Scientist: How does a small helical binder grip a surface of prolines, alanines, charged side chains and exposed loop backbone? That is the problem at this site on a nicotinamidase-related amidase from Thermosporothrix.

The target sequence is: MSETALLILDVQIGVVADVAQTETLFATINRLREKARAQNAPVIYVQDIDVEGPDFAIHPAVAPTADDIIIRKAGNDAFFETPLQETMERLGIKHLVITGCKTDRCIDSTCRIIGNLGYDATLVKEGHSTSDNDVLRADQIIAHHNHVLNGFGVRTHGTLVRSVEEIEFLDPWPGHHQR

The starting minibinder, 63 residues long, is: DEEDEDDELIRELNRELYQELQEEYAKVYALYKKAKDEEDKEKYREQMAQIQDDMEALQEANR

Structure prediction before any mutation:
Amino acid sequence: MSETALLILDVQIGVVADVAQTETLFATINRLREKARAQNAPVIYVQDIDVEGPDFAIHPAVAPTADDIIIRKAGNDAFFETPLQETMERLGIKHLVITGCKTDRCIDSTCRIIGNLGYDATLVKEGHSTSDNDVLRADQIIAHHNHVLNGFGVRTHGTLVRSVEEIEFLDPWPGHHQR
Amino acid sequence: DEEDEDDELIRELNRELYQELQEEYAKVYALYKKAKDEEDKEKYREQMAQIQDDMEALQEANR
Repeated sequence: MSETALLILDVQIGVVADVAQTETLFATINRLREKARAQNAPVIYVQDIDVEGPDFAIHPAVAPTADDIIIRKAGNDAFFETPLQETMERLGIKHLVITGCKTDRCIDSTCRIIGNLGYDATLVKEGHSTSDNDVLRADQIIAHHNHVLNGFGVRTHGTLVRSVEEIEFLDPWPGHHQR
Repeated sequence: DEEDEDDELIRELNRELYQELQEEYAKVYALYKKAKDEEDKEKYREQMAQIQDDMEALQEANR
């Protein structure tokens, strides 16, 4: 299995109901799922348990297979009190290609913490989205996060932002710092 | 060998069953969205919860 995995955060019926740019979001995730499978990379979905009822389900536009991994979380950060880190260690994963929702919530939190935990992330520029809020439009939030999360982390590990066209599920993972 | 072939056949069956459950979920979800009677809505919620449990079991079996 690859040392790089695809992570799909909170693309649940209830979450994406008010999210912008869902057509691009779904198309990007589906391109990456096909590439991940072709490159023998694990695919990991995360569901937020705060989404109640039937809308908790992963959106059918990006439906998992029986071989995909599903993890449940109660907070924004995909690692806190979840089996995600344990799963990554068991499978030898060192790098996450990150997609999903919402840009300024679960995506933000997860991209900021991952370098502190000793892993790398690549945030897919076209692969995350959010809703308007009282301060900013969704397109502004998405663009801002693509700017500020590119290069975020500690000296040895962190997050880079790359377009879907640049994504490869590298094995072994050479690190973002191959300078 | 025959044991490895049997394991892969079971995994493939589980993938097919998983996909069928996803399709069934979509059908029940559509009925849930159309329902106006709270008793019907609760019936559909229970059906969908059971489908979710069955899908989780198939994923654990292929793990």

Colleague: It has to combine close nonpolar contact with well-placed hydrogen bonds and salt bridges. Every structure here, and every gain, loss or tie, is computed rather than measured.

Scientist: What does the binder mutation Gln59His, in helix 2, do?

Colleague: It makes the design far less likely to bind, by the model. Gln59 hydrogen-bonds to the backbone of target Thr65 and rests against Ala66 and Ile70. With histidine, no reliable binding arrangement emerges, perhaps because a rigid ring cannot match the flexible amide's reach.

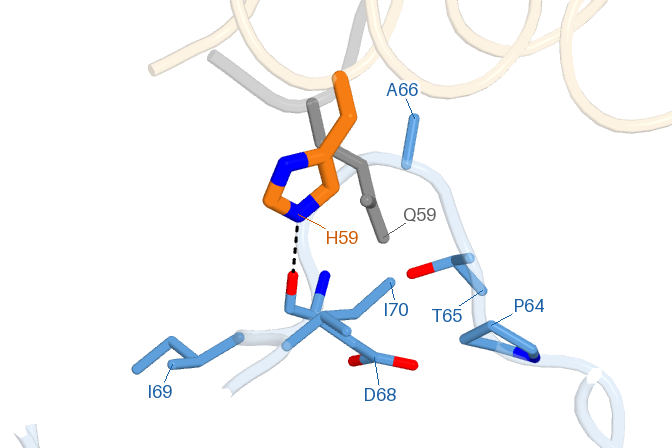
Gln59His near target Thr65, Ala66 and Ile70, with the old side chain gray, the new one orange and target residues blue. These views use one predicted model apiece and draw its polar contacts as dashes; the text goes by what most predictions agree on, which may be fewer bonds.

Scientist: And Ala49Leu, in the same helix?

Colleague: It is expected to hurt badly. Ala49 has no stable target contact, while leucine meets target Gly53 and Pro54, and binder Ala26 gains target Pro60. However, binder Tyr29 and Tyr32 both leave Pro54, and Tyr29 loses its hydrogen bond to target Asp55. The added bulk seems to shift the binder.

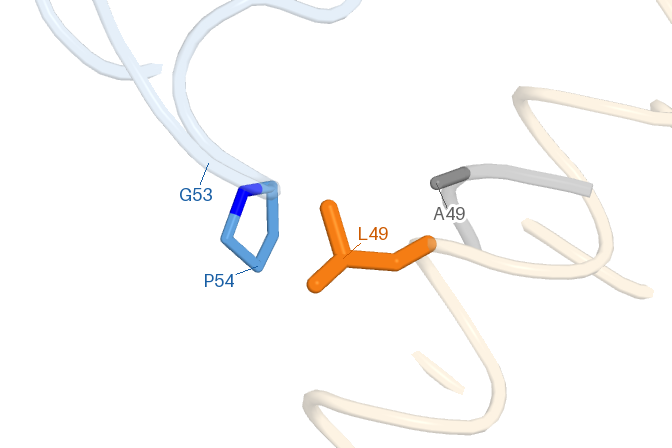
Ala49Leu beside target Gly53 and Pro54.

Scientist: What about Tyr29Leu, in helix 1?

Colleague: That trial is far inferior by the score. Tyrosine lies against target Ile13 and Pro54 and hydrogen-bonds to Asp55, whereas the leucine variant cannot be placed with confidence. Ring and hydroxyl disappear together, so either could matter.

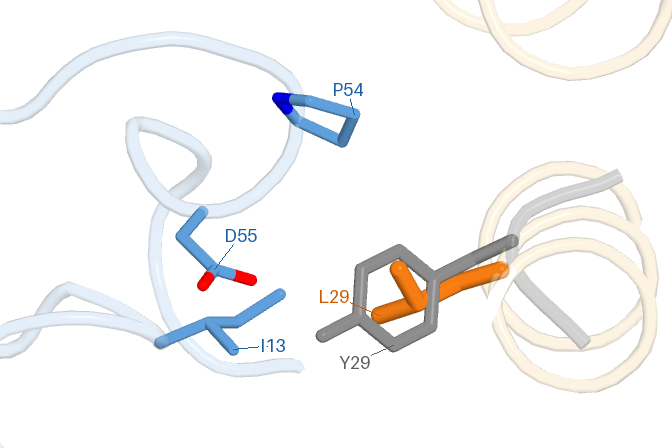
Tyr29Leu with target Ile13, Pro54 and Asp55.

Scientist: How does Tyr18Val, earlier in that helix, fare?

Colleague: It is expected to reduce affinity sharply. Tyr18 covers target Pro64, Thr65 and Ala66. Valine is probably too short to span that loop, and the binding arrangement becomes uncertain.

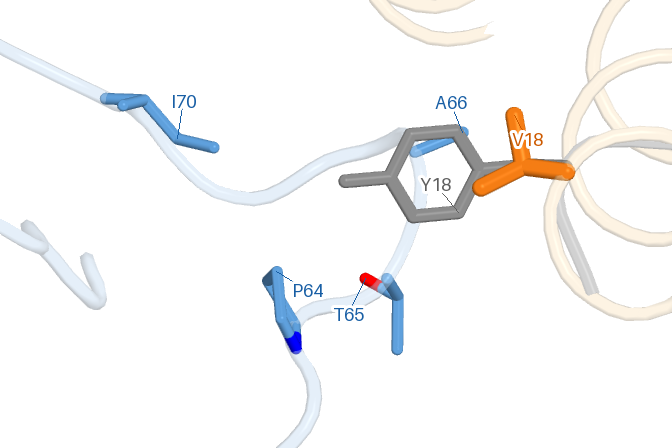
Tyr18Val laid onto the earlier design's pose, by target Pro64, Thr65 and Ala66.

Scientist: And Asn62Ser, at the end of helix 2?

Colleague: By the model, binding is much less likely. Asn62 touches target Ala66 and hydrogen-bonds to Asp67. Serine yields no dependable complex, possibly because its hydroxyl falls short. The starting design remains the running best.

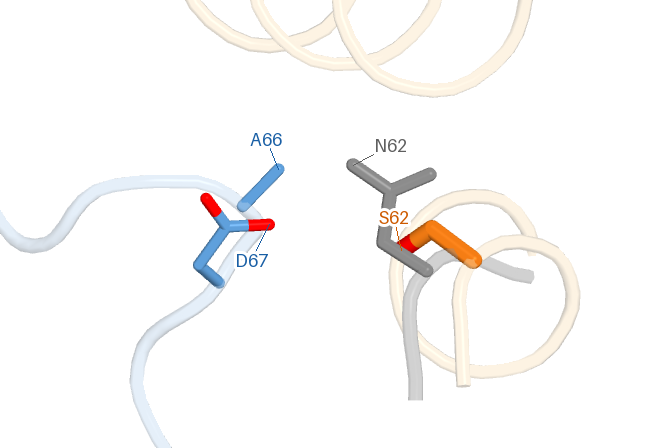
Asn62Ser laid onto the earlier design's pose, by target Ala66 and Asp67.

Scientist: What happens with Arg63Asn, at the binder's C terminus?

Colleague: It is expected to enhance affinity, and it joins the running best. Arginine has no lasting partner on the target. Asparagine hydrogen-bonds to the backbone of target Ala66, Asp67 and Asp68, and nestles against Asp67. A short amide, both donor and acceptor, suits exposed backbone, which apparently outweighs binder Gln59 losing its contact with Ala66.

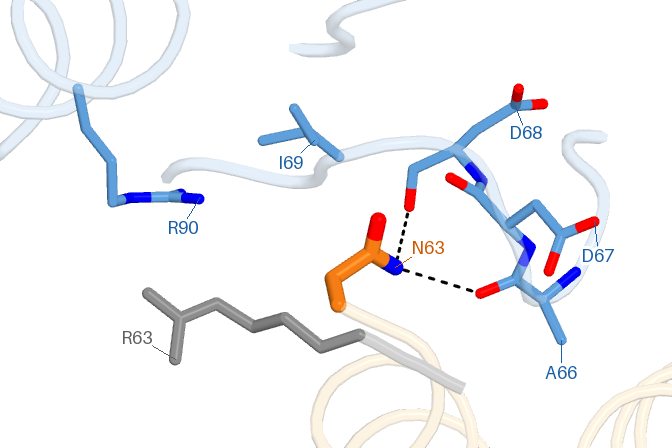
Arg63Asn with target Ala66, Asp67 and Asp68.

Scientist: On that background, what does Tyr18Trp do?

Colleague: It is expected to hurt greatly. Tyrosine's fit over target Pro64, Thr65 and Ala66 gives way to an uncertain placement. Tryptophan is aromatic too, so ring shape or the hydroxyl may be what counts.

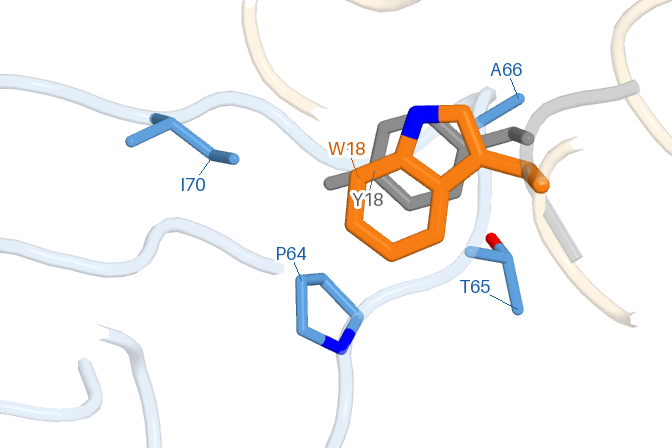
Tyr18Trp with target Pro64, Thr65 and Ala66.

Scientist: And Tyr32Phe, in helix 1?

Colleague: It is inferior by the score. Both rings lean on target Pro54, so the contacts leave the hydroxyl's apparent value unexplained.

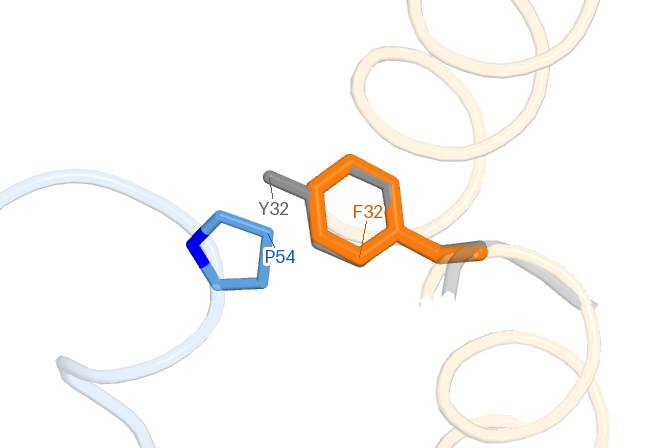
Tyr32Phe beside target Pro54.

Scientist: What about Glu56Asp, in helix 2?

Colleague: This trial is superior by the score, so the running best now carries Asp56 alongside Asn63. Either acid forms a salt bridge with target Arg72. Aspartate is one methylene shorter and may give up less freedom in making it, though the contacts themselves show no difference.

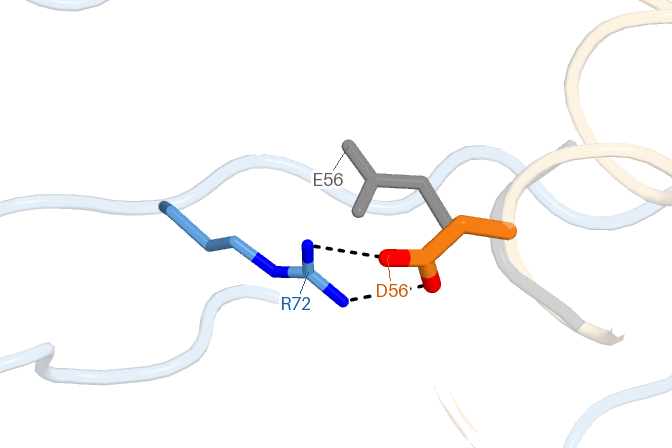
Glu56Asp beside target Arg72.

Scientist: How does Leu13Ala, in helix 1, compare?

Colleague: It is about level by the score and is not kept. Neither side chain makes a lasting contact with the target.

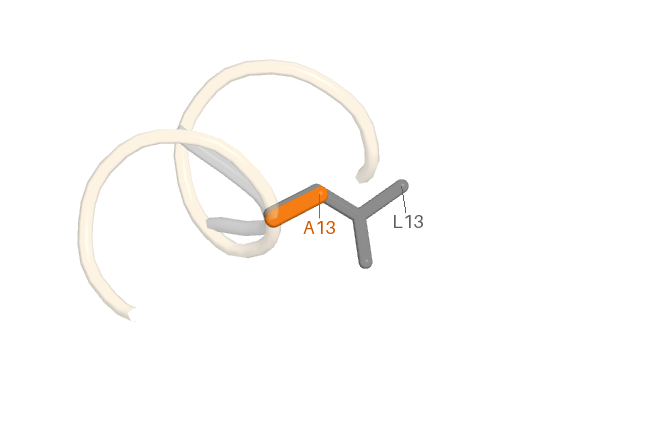
Leu13Ala, with no target residue close enough to draw.

Scientist: And Leu58Val, in helix 2?

Colleague: It is expected to reduce affinity. Both residues only graze target Ala66, so the contacts offer no explanation. Valine's branching near the backbone suits helices less well and might unsettle this one.

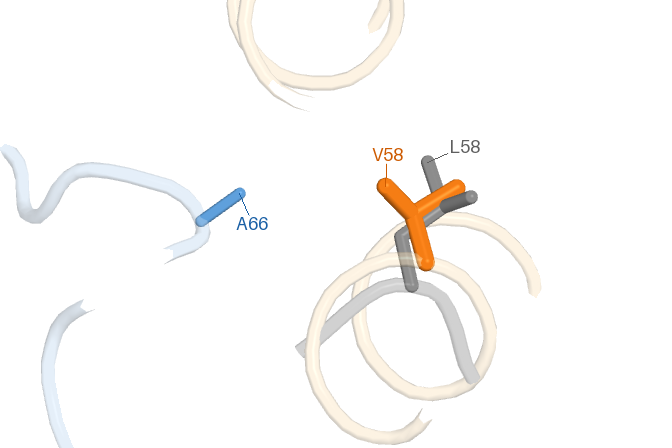
Leu58Val near target Ala66.

Scientist: What about Leu58Asn at the same position?

Colleague: That design is far less likely to bind, by the model. Leucine merely brushes target Ala66, yet with asparagine the whole placement is in doubt. Like valine, asparagine favors helices less than leucine does, so Leu58 may be supporting the binder's own structure.

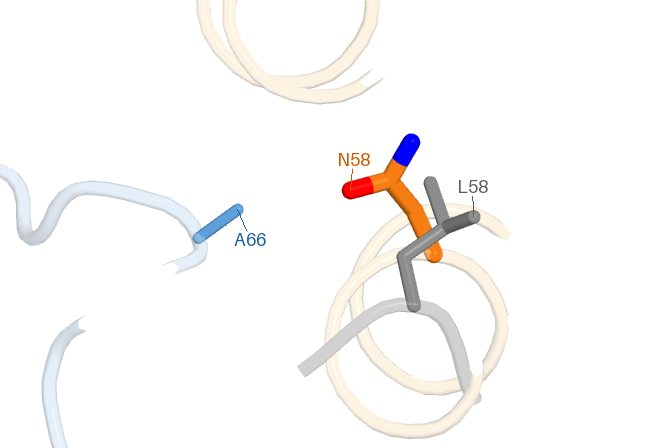
Leu58Asn near target Ala66.

Scientist: What does Asp1Ser do at the N terminus?

Colleague: Expected affinity is essentially unchanged, and Asp1 stays. Neither residue engages the target steadily.

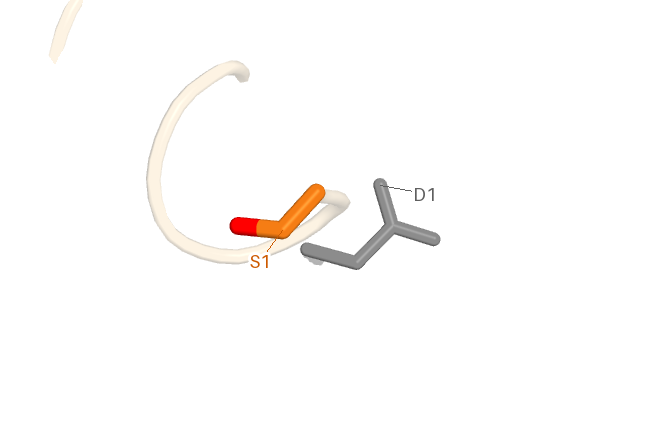
Asp1Ser, with no target residue near enough to show.

Scientist: And Val28Ile, in helix 1?

Colleague: It is expected neither to help nor to hurt, and Val28 stays. Although next to binder Tyr29, this position holds no stable target contact with either side chain.

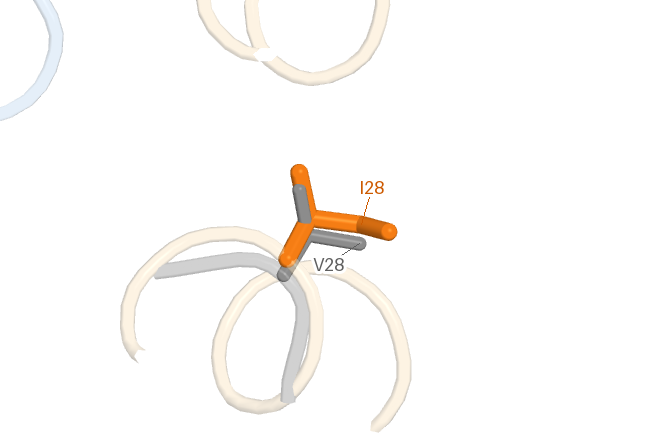
Val28Ile, with no target residue within drawing range.

Scientist: How does Met48Trp, in helix 2, fare?

Colleague: By the score, it is far inferior. Methionine rests on target Pro54, and tryptophan touches Gly53 as well. But binder Arg45 loses Pro54, and distant binder Asn63 no longer lies against target Asp67. As at position 49, extra bulk appears to displace other contacts.

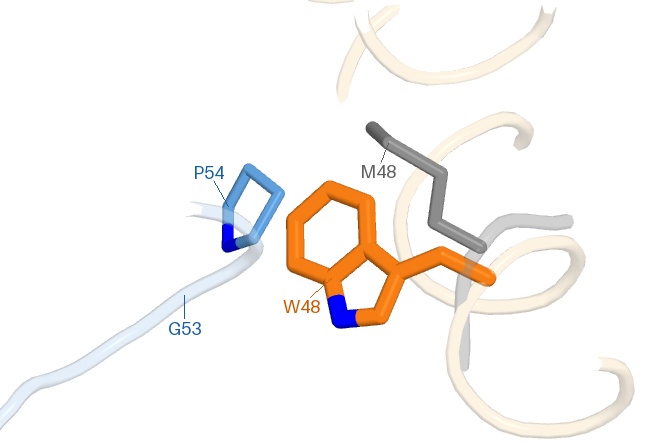
Met48Trp beside target Gly53 and Pro54.

Scientist: What about Gln59Lys?

Colleague: It is expected to reduce affinity greatly. In the running best, Gln59 hydrogen-bonds to the backbone of target Asp68 and touches Ile70. Lysine keeps those contacts and adds backbone bonds to Thr65 and Ala66. Meanwhile, binder Asn62 loses target Ala66, and binder Asn63 loses its packing against Asp67 and its bond to Asp68. Lysine's gains seem to come at its neighbors' expense.

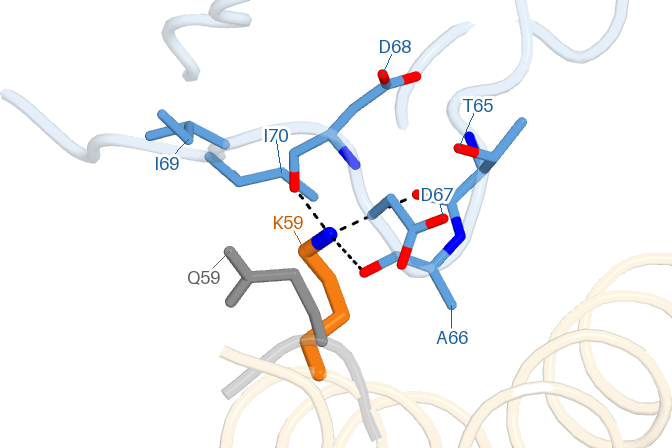
Gln59Lys with target Thr65, Ala66, Asp68 and Ile70.

Scientist: And Tyr18Thr?

Colleague: It leaves the design much less likely to bind, by the model. Without the ring over target Pro64, Thr65 and Ala66, no trustworthy arrangement appears. A hydroxyl on a short side chain seems no substitute for tyrosine.

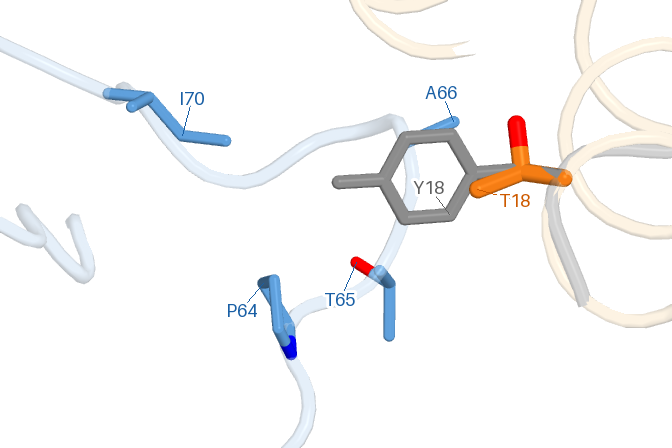
Tyr18Thr laid onto the earlier design's pose, by target Pro64, Thr65 and Ala66.

Scientist: Which design is best overall?

Colleague: The one carrying Arg63Asn and Glu56Asp. It is far superior to the start by the score, and its interface is confidently predicted. Its sequence is: DEEDEDDELIRELNRELYQELQEEYAKVYALYKKAKDEEDKEKYREQMAQIQDDMDALQEANN

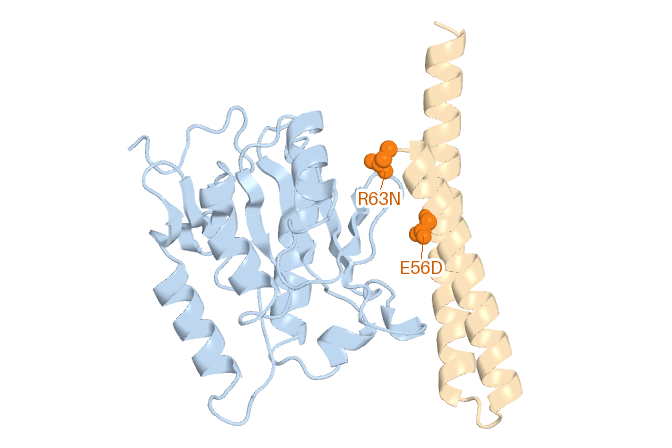
The whole final complex, with the target pale blue, the binder pale orange, and binder Asp56 and Asn63 as orange spheres.

Scientist: So what does this target want from a binder?

Colleague: The predictions favor tyrosines along helix 1: Tyr18 over the target's Pro64 loop, Tyr29 against Ile13, Pro54 and Asp55, and Tyr32 on Pro54. They also favor neutral amides at binder positions 59, 62 and 63, facing the target loop from Ala66 to Asp68. A short acid at 56 suits target Arg72, and leucine is preferred at 58.

Other modelled contacts go untested by mutation. Binder Arg11 and Arg15 pair with target Asp67, binder Gln22 and Tyr25 bond to the backbone of target Pro64 and Pro54 respectively, and binder Arg45 rests on Pro54.

The predictions argue against replacing Tyr18, Tyr29 or Tyr32, adding bulk at 48 or 49, putting histidine or lysine at 59, shortening Asn62, or placing poor helix formers at 58. They do not favor new contacts that come at the cost of several established ones.